# Designing a minibinder against a pyrophosphokinase

Our target is 2-amino-4-hydroxy-6-hydroxymethyldihydropteridine pyrophosphokinase from Oceanospirillaceae.

Target sequence: MYHYLSIGSNIDPEVNIAKCIERLLTHFNIVHLFPCTYTAPEKINSDHIFLNTLMIIKSDLGAAELKRLFCQIEESLGRDRSDKDRSRKDRTCDIDLIFSDENCHPDYFRRCNETYLRQVLSHTSEKAEVCIFGSKFSDRPASVYFEGAAGDKAVIEYKADTF

Starting binder: SKEEKIVEKLLKIIMIIFQILYEIQAENGGGDKELDEKVDEIITKLAKIKAKLNAILEKLRKQ

Every structure and binding outcome we discuss is a computer prediction, not a measurement.

## Variant 1

We begin with four binder mutations, Phe18→Leu, Tyr22→Trp, Gly29→Asp and Ala47→Gln, and the variant ranks far worse than the start. Originally, Phe18 in the binder's first helix rests against target Thr26 and His27, while Tyr22 nestles among target Arg23, His27, Gln72, Ile73 and Ser76. Reshaping both may spoil the fit, but the variant cannot be placed reliably, so that is an inference.

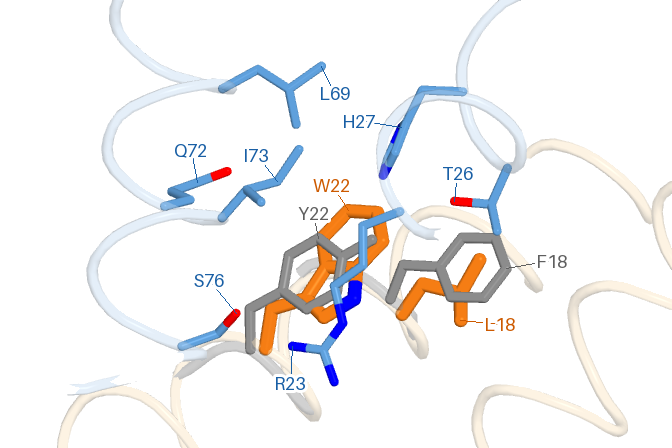
Tyr22→Trp and Phe18→Leu are overlaid on the earlier pose, with old side chains gray, new ones orange and target residues, including Thr26 and His27, blue. Here and below, any dashes link polar atoms that lie close in one sampled model; some don't hold up in repeat predictions, and the text doesn't count them.

## Variant 2

Next come Gln19→Asp and Ala47→Val, which together are expected to hurt badly. Binder Gln19 only grazes target Gln72, whereas Ala47, in the second helix, sits against target Thr26, Phe133 and Phe146. Without a dependable structure, we cannot separate added charge from added bulk.

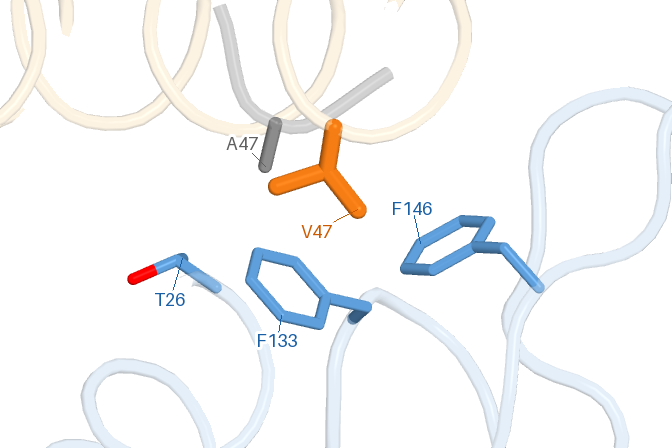
Ala47→Val appears beside target Thr26, Phe133 and Phe146.

## Variant 3

With Tyr22→Arg, Gly29→Leu, Asp40→Ala and Ala51→Ser, the predicted effect is strongly negative. Consider the charges: binder Asp40 forms salt bridges with target Lys19 and Arg23. Alanine cannot, and the new arginine would bring positive charge toward that same Arg23. This is a plausible explanation, though the new arrangement is uncertain.

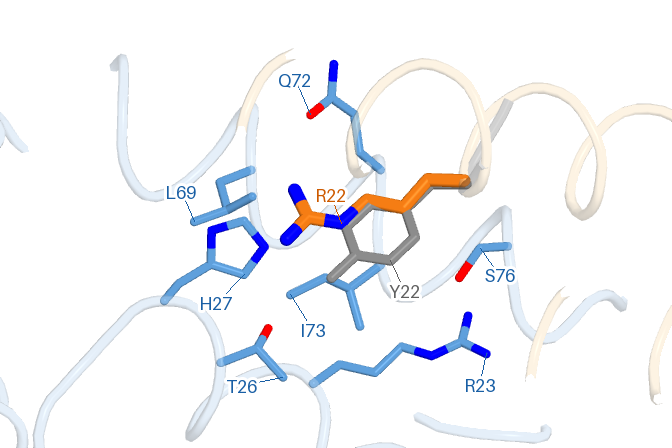
Tyr22→Arg is overlaid on the earlier pose near target Arg23, His27 and Ile73.

## Variant 4

Ala26→Lys, Asp40→Glu, Ile43→Arg and Ala51→Met together rank far lower. The binder's small Ala26 and Ala51 lie against target Glu75 and Phe146, respectively, and longer side chains may not fit. Arginine at 43 might also repel target Arg23. No trustworthy complex emerges to settle this.

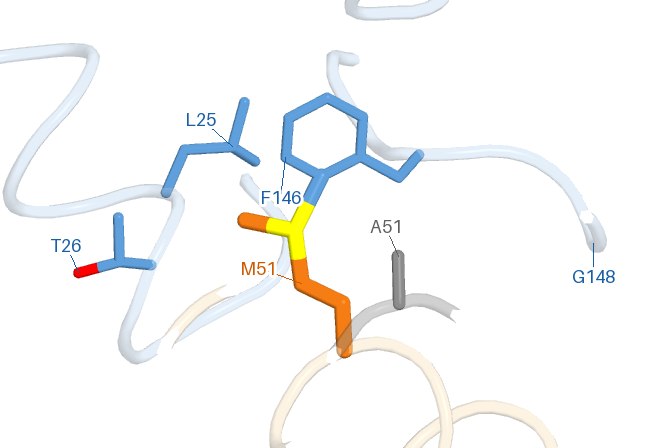
Ala51→Met is shown with target Leu25, Thr26, Phe146 and Gly148.

## Variant 5

Now take Gln19→Asp with Arg61→Glu, a pair expected to reduce affinity. Binder Asp19 turns a marginal contact with target Gln72 into a hydrogen bond, and binder Lys50 gains one to target Asn29. Position 61 has no lasting contact either way. These contacts don't explain the loss, and the starting design remains the current lead.

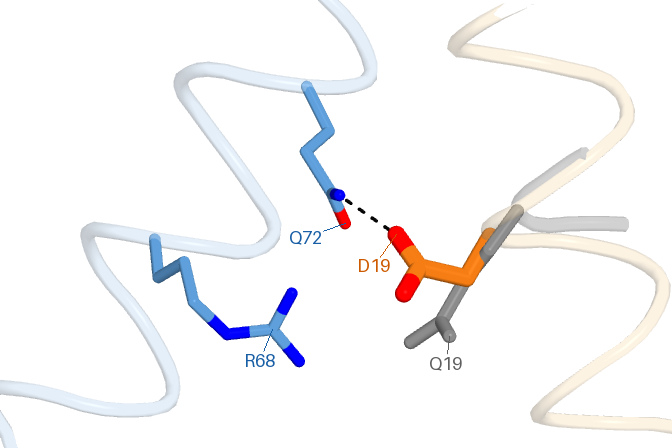
Gln19→Asp appears with target Arg68 and Gln72.

## Variant 6

Lys12→Glu and Tyr22→Phe come next, and this variant ranks better. Removing the hydroxyl costs binder position 22 its hydrogen bond to target His27 and its packing with Gln72, but the ring stays against target Arg23, His27, Ile73 and Ser76. Perhaps a plain ring is easier to bury here. Position 12 has no persistent contact, although its charge reversal could contribute.

Elsewhere, binder Lys48 reaches target Phe146 and binder Lys50 hydrogen-bonds to target Asn29, while binder Phe18 and Ala47 lose target His27 and Thr26, respectively. We carry both mutations forward in the current lead.

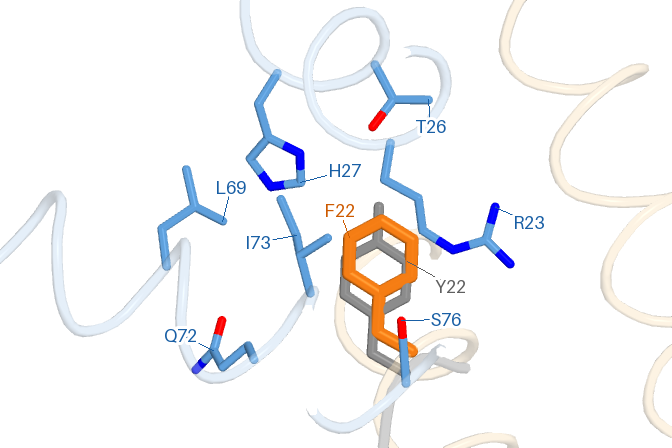
Tyr22→Phe is shown among target Arg23, His27, Gln72, Ile73 and Ser76.

## Variant 7

What about Phe18→Asn with Ala26→Asp? They are expected to reduce affinity sharply. Asparagine removes the ring covering target Thr26, and aspartate puts an acid where alanine meets target Glu75. Lost packing and charge repulsion are both reasonable suspects, although the variant has no clear placement.

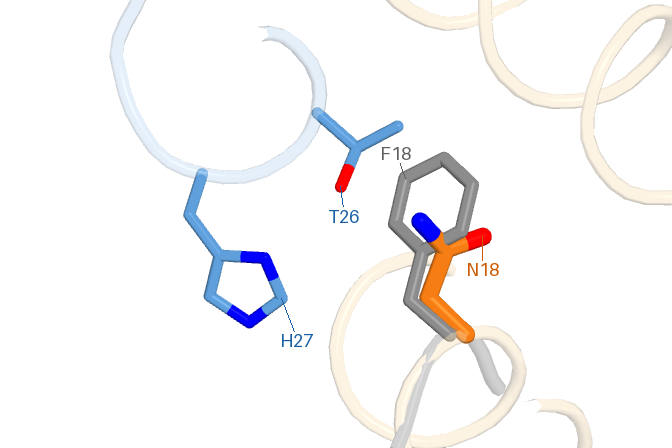
Phe18→Asn is superimposed on the earlier pose beside target Thr26 and His27.

## Variant 8

In the second helix, Asp36→Tyr and Asp40→Glu have a large negative predicted effect. Binder position 36, previously unengaged, gains a hydrogen bond to the backbone of target Ser76. Binder Glu40 keeps the salt bridge to target Arg23, but loses Lys19 and approaches the target's negative Glu22. So the acid's length may matter, though the tyrosine could share the blame.

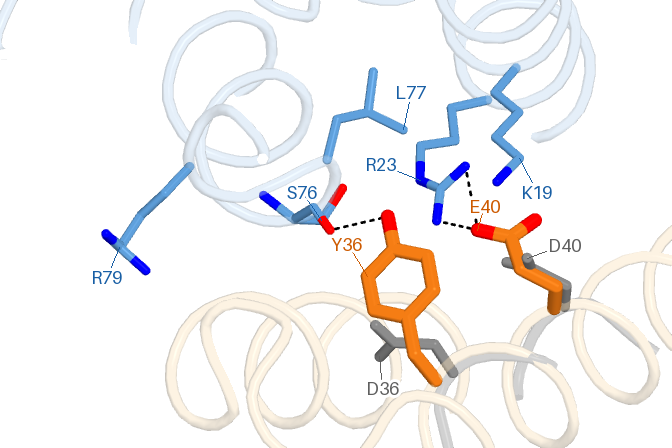
Asp40→Glu and Asp36→Tyr appear with target Lys19, Arg23 and Ser76.

## Variant 9

Combining Gln19→Asp, Gly29→Glu, Gly30→Asp and Ala55→Ser gives a variant that ranks lower. The binder's loop glycines originally skim target Arg81; now Glu29 brushes target Arg86 and Asp30 has no regular partner. Binder Ser55 keeps alanine's contact with target Gly148, and Phe22 regains target Gln72. The contacts explain little, but the loop may need glycine's backbone freedom.

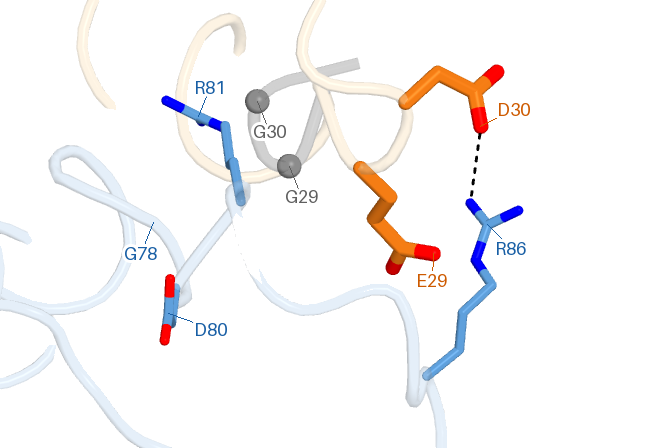
Gly29→Glu and Gly30→Asp are drawn with target Asp80, Arg81 and Arg86.

## Variant 10

Phe18→Leu and Ala26→Met are expected to hurt considerably. Both replacements are hydrophobic, yet no convincing complex results. Leucine may cover target Thr26 less well than a flat ring, or methionine may crowd target Glu75 where alanine fits.

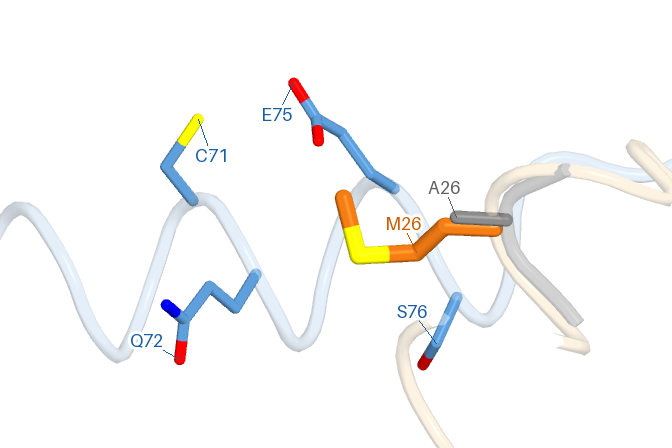
Ala26→Met is overlaid on the earlier pose near target Gln72, Glu75 and Ser76.

## Variant 11

Here we have Ala26→Lys, Ile43→Gln, Ala47→Pro and Lys48→Ser, and the predicted effect is negative. The binder now sits differently. Its residue 26 trades target Glu75 for salt bridges with Asp94 and Asp96, its Gln43 hydrogen-bonds to target Lys67, and its Pro47 leaves the target's phenylalanines for Met1 and Ser100. Binder Ser48 has no stable partner. Proline may distort the helix, and the new contacts apparently don't make up for the old.

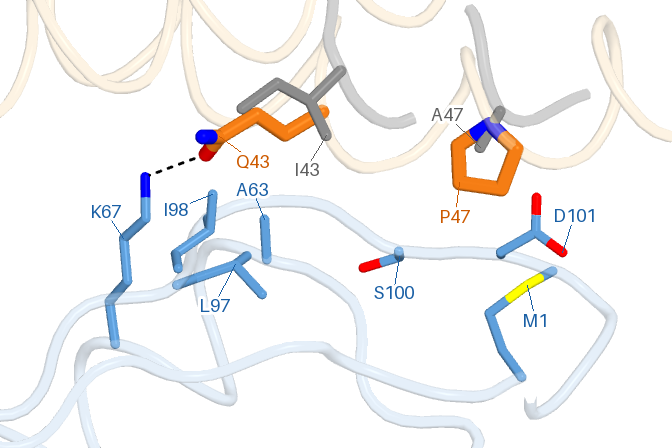
Ala47→Pro and Ile43→Gln appear near target Met1, Lys67 and Ser100, with the old binder overlaid on the new pose.

## Variant 12

The variant with Gly29→Ala, Ile43→Leu, Ala47→Phe and Ala55→Ser ranks much worse. You might expect an aromatic ring to suit target Phe133 and Phe146, but binder Ala47 already reaches them with just a methyl group. A ring may be too large, though four mutations and an unresolved placement leave that open.

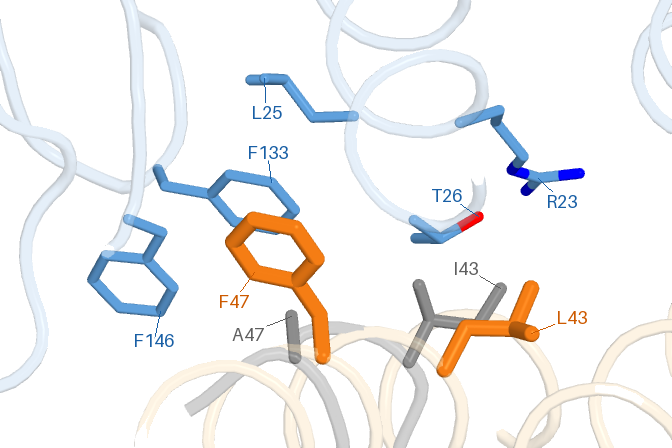
Ala47→Phe and Ile43→Leu are shown with target Arg23, Phe133 and Phe146.

## Variant 13

Phe22→Asp and Ala26→Leu are expected to reduce affinity greatly. Aspartate could in principle pair with target Arg23, but it lacks the broad surface that phenylalanine also lays against target His27, Ile73 and Ser76. Leucine adds bulk beside target Glu75. Either could explain why no clear binding mode appears.

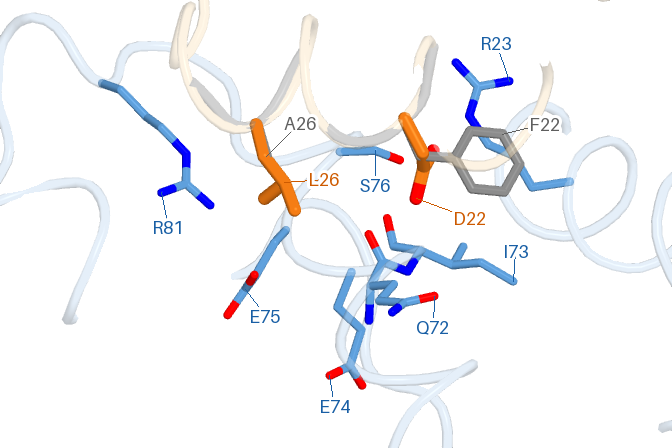
Phe22→Asp and Ala26→Leu are superimposed on the earlier pose by target Arg23, Ile73 and Glu75.

## Variant 14

For Phe22→Trp, Asp36→Tyr, Ile43→Trp and Ala51→Asn, the predicted effect is heavily negative. The two tryptophans may compete for room around target Arg23, while asparagine puts a polar amide where alanine meets target Phe146. We are reasoning from the current lead here, since the variant's geometry is unreliable.

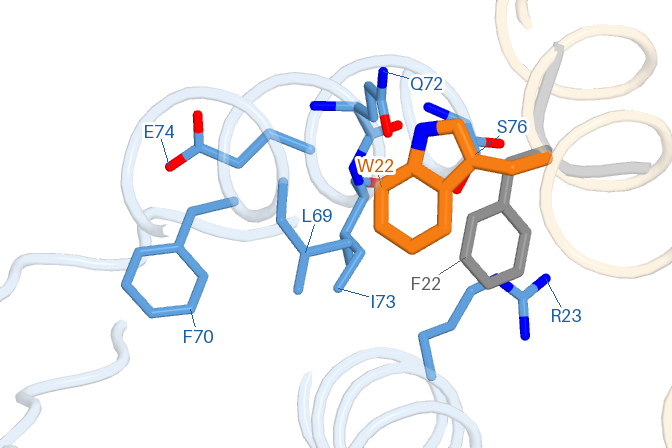
Phe22→Trp is overlaid on the earlier pose among target Arg23, Gln72, Ile73 and Ser76.

## Variant 15

Phe22→Tyr, Gln25→Leu, Asp40→Leu and Lys48→Arg rank far lower as a group. The starting design accommodates tyrosine, so that reversal alone seems unlikely to leave the binder without a defined position. Look instead at the leucines: neither can supply Gln25's hydrogen bond to target Arg23 or Asp40's salt bridges to target Lys19 and Arg23.

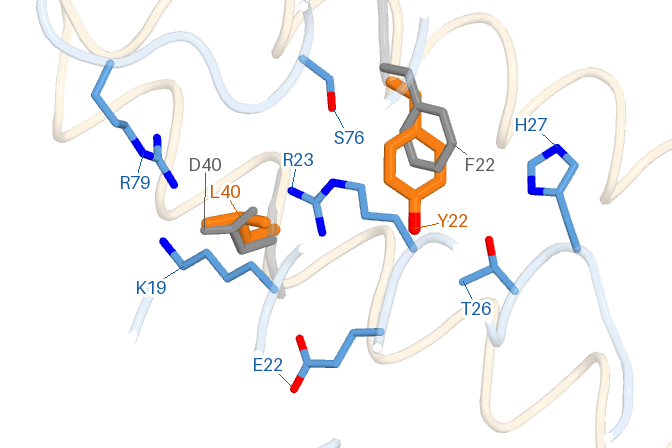
Phe22→Tyr and Asp40→Leu are placed on the earlier pose near target Lys19, Arg23 and His27.

## Variant 16

Together, Gly30→Ala, Asp36→Glu, Ala47→Val and Lys52→Met are expected to hurt substantially. Of the original residues, only Ala47 makes firm contact, with target Phe133 and Phe146; Gly30 and Lys52 merely brush target Arg81 and Gly148. With no credible structure for the variant, the contacts don't identify a cause.

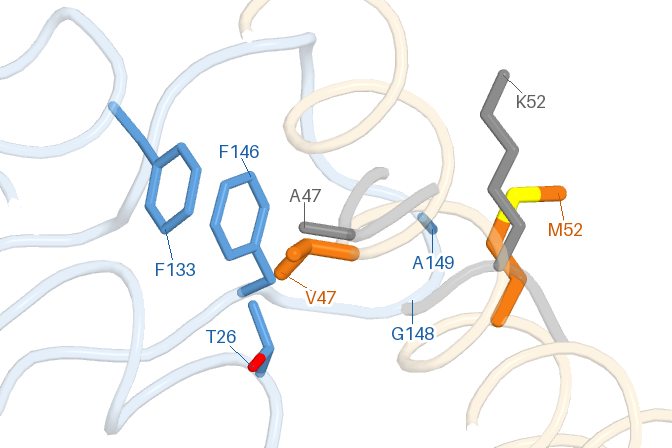
Ala47→Val and Lys52→Met appear with target Phe133, Phe146 and Gly148.

## Variant 17

With Ile43→His and Lys48→Trp, the design ranks far worse. Binder Lys48 lies along target Phe146 and Asp152 and hydrogen-bonds to the latter's backbone. Tryptophan may be too broad for that space, and histidine adds a polar ring near target Arg23 and Thr26. Where this variant would sit is unclear.

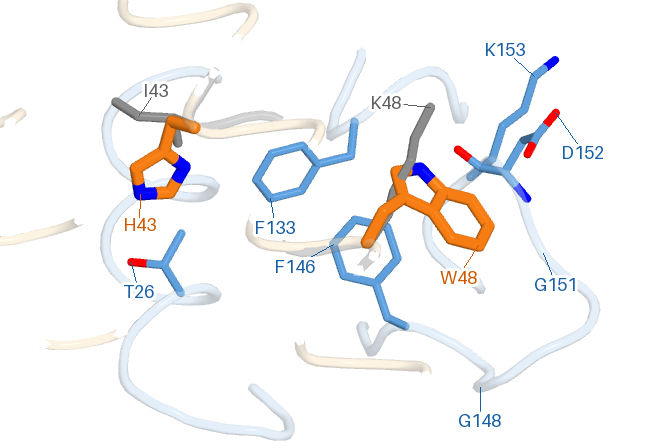
Lys48→Trp and Ile43→His are overlaid on the earlier pose with target Thr26, Phe146 and Asp152.

## Variant 18

Met15→Leu, Phe22→Trp, Gln25→Trp and Asp36→Glu are expected to reduce affinity markedly. Leucine changes the shape offered to target His27, and two tryptophans could crowd target Ser76, which binder Phe22 and Gln25 both touch. Glutamine's hydrogen bond to target Arg23 would also go. No reliable complex confirms these possibilities.

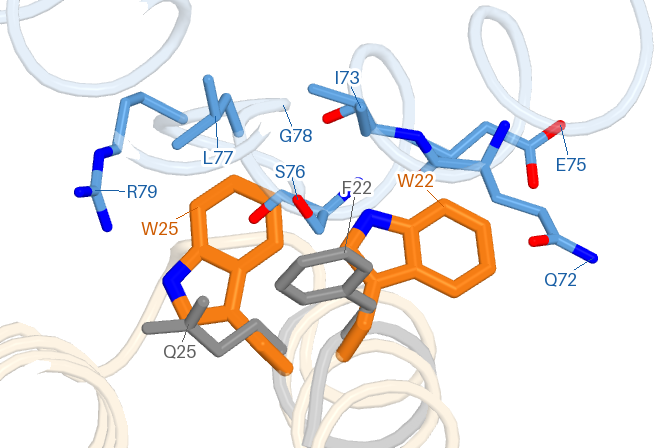
Phe22→Trp and Gln25→Trp are superimposed on the earlier pose near target Ile73, Ser76 and Arg79.

## Variant 19

Now consider Glu23→Ser, Ala47→Val, Lys48→Ile and Arg61→Glu, whose predicted effect is positive. Binder Val47 keeps target Phe133 and Phe146 and regains Thr26. Binder Ile48 gives up lysine's hydrogen bond to the target backbone but still lies against target Phe146 and Asp152. Binder positions 23 and 61 have no sustained contacts before or after.

Compact hydrophobic side chains plausibly suit this aromatic patch. Remember, though, that Val47 appears in two variants that rank far lower, and Glu61 in one that ranks lower, so the credit belongs to the combination. All four mutations are kept.

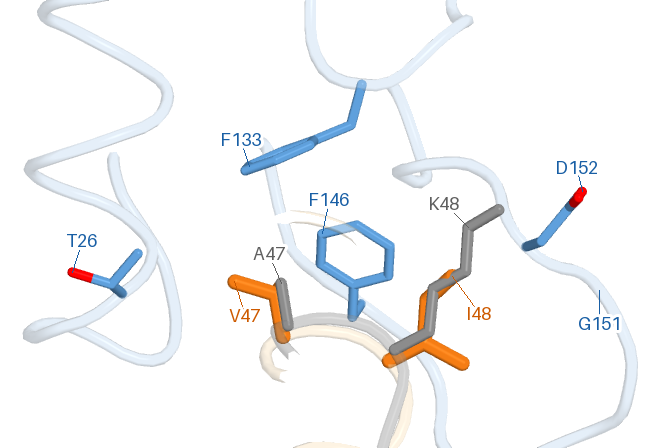
Ala47→Val and Lys48→Ile are shown with target Thr26, Phe133, Phe146 and Asp152.

## What this target wants

Variant 19 is the best design overall and ranks far higher than the start, with a confidently predicted interface. It carries Lys12→Glu, Tyr22→Phe, Glu23→Ser, Ala47→Val, Lys48→Ile and Arg61→Glu.

Final binder: SKEEKIVEKLLEIIMIIFQILFSIQAENGGGDKELDEKVDEIITKLVIIKAKLNAILEKLEKQ

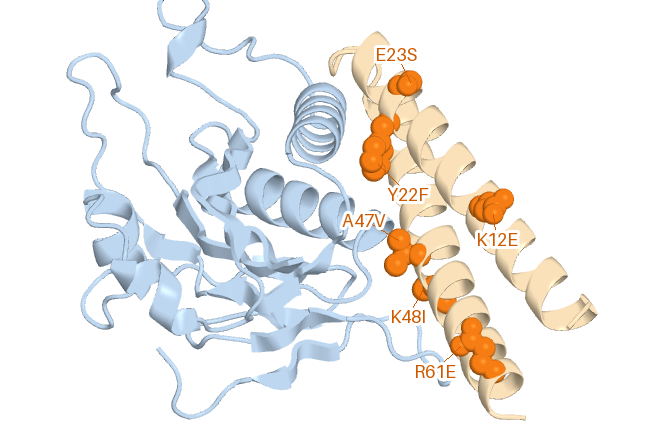
The whole final complex shows the target in pale blue, the binder in pale orange and side chains changed from the start as orange spheres.

So what should we take away? On the binder's first helix, the predictions favor phenylalanine at 18 against target Thr26, and at 22 among target Arg23, Thr26, His27, Ile73 and Ser76. Alongside them, binder Met15 meets target His27, Gln25 hydrogen-bonds to target Arg23, and a small Ala26 fits beside target Glu75.

On the second helix, they favor aspartate at 40, bridging target Lys19 and Arg23, with binder Ile43 against that arginine. Modest, mostly hydrophobic side chains follow: binder Thr44, Val47, Ile48 and Ala51 cover target Phe133 and Phe146, while binder Lys50 and Asn54 hydrogen-bond to target Asn29.

The predictions disfavor variants that put tryptophan in the interface, charge position 22, enlarge Ala26 or Ala51, or replace Phe18, Asp40 or the loop's Gly29 and Gly30. Because every variant changes several residues, treat each of these preferences as an inference from combinations.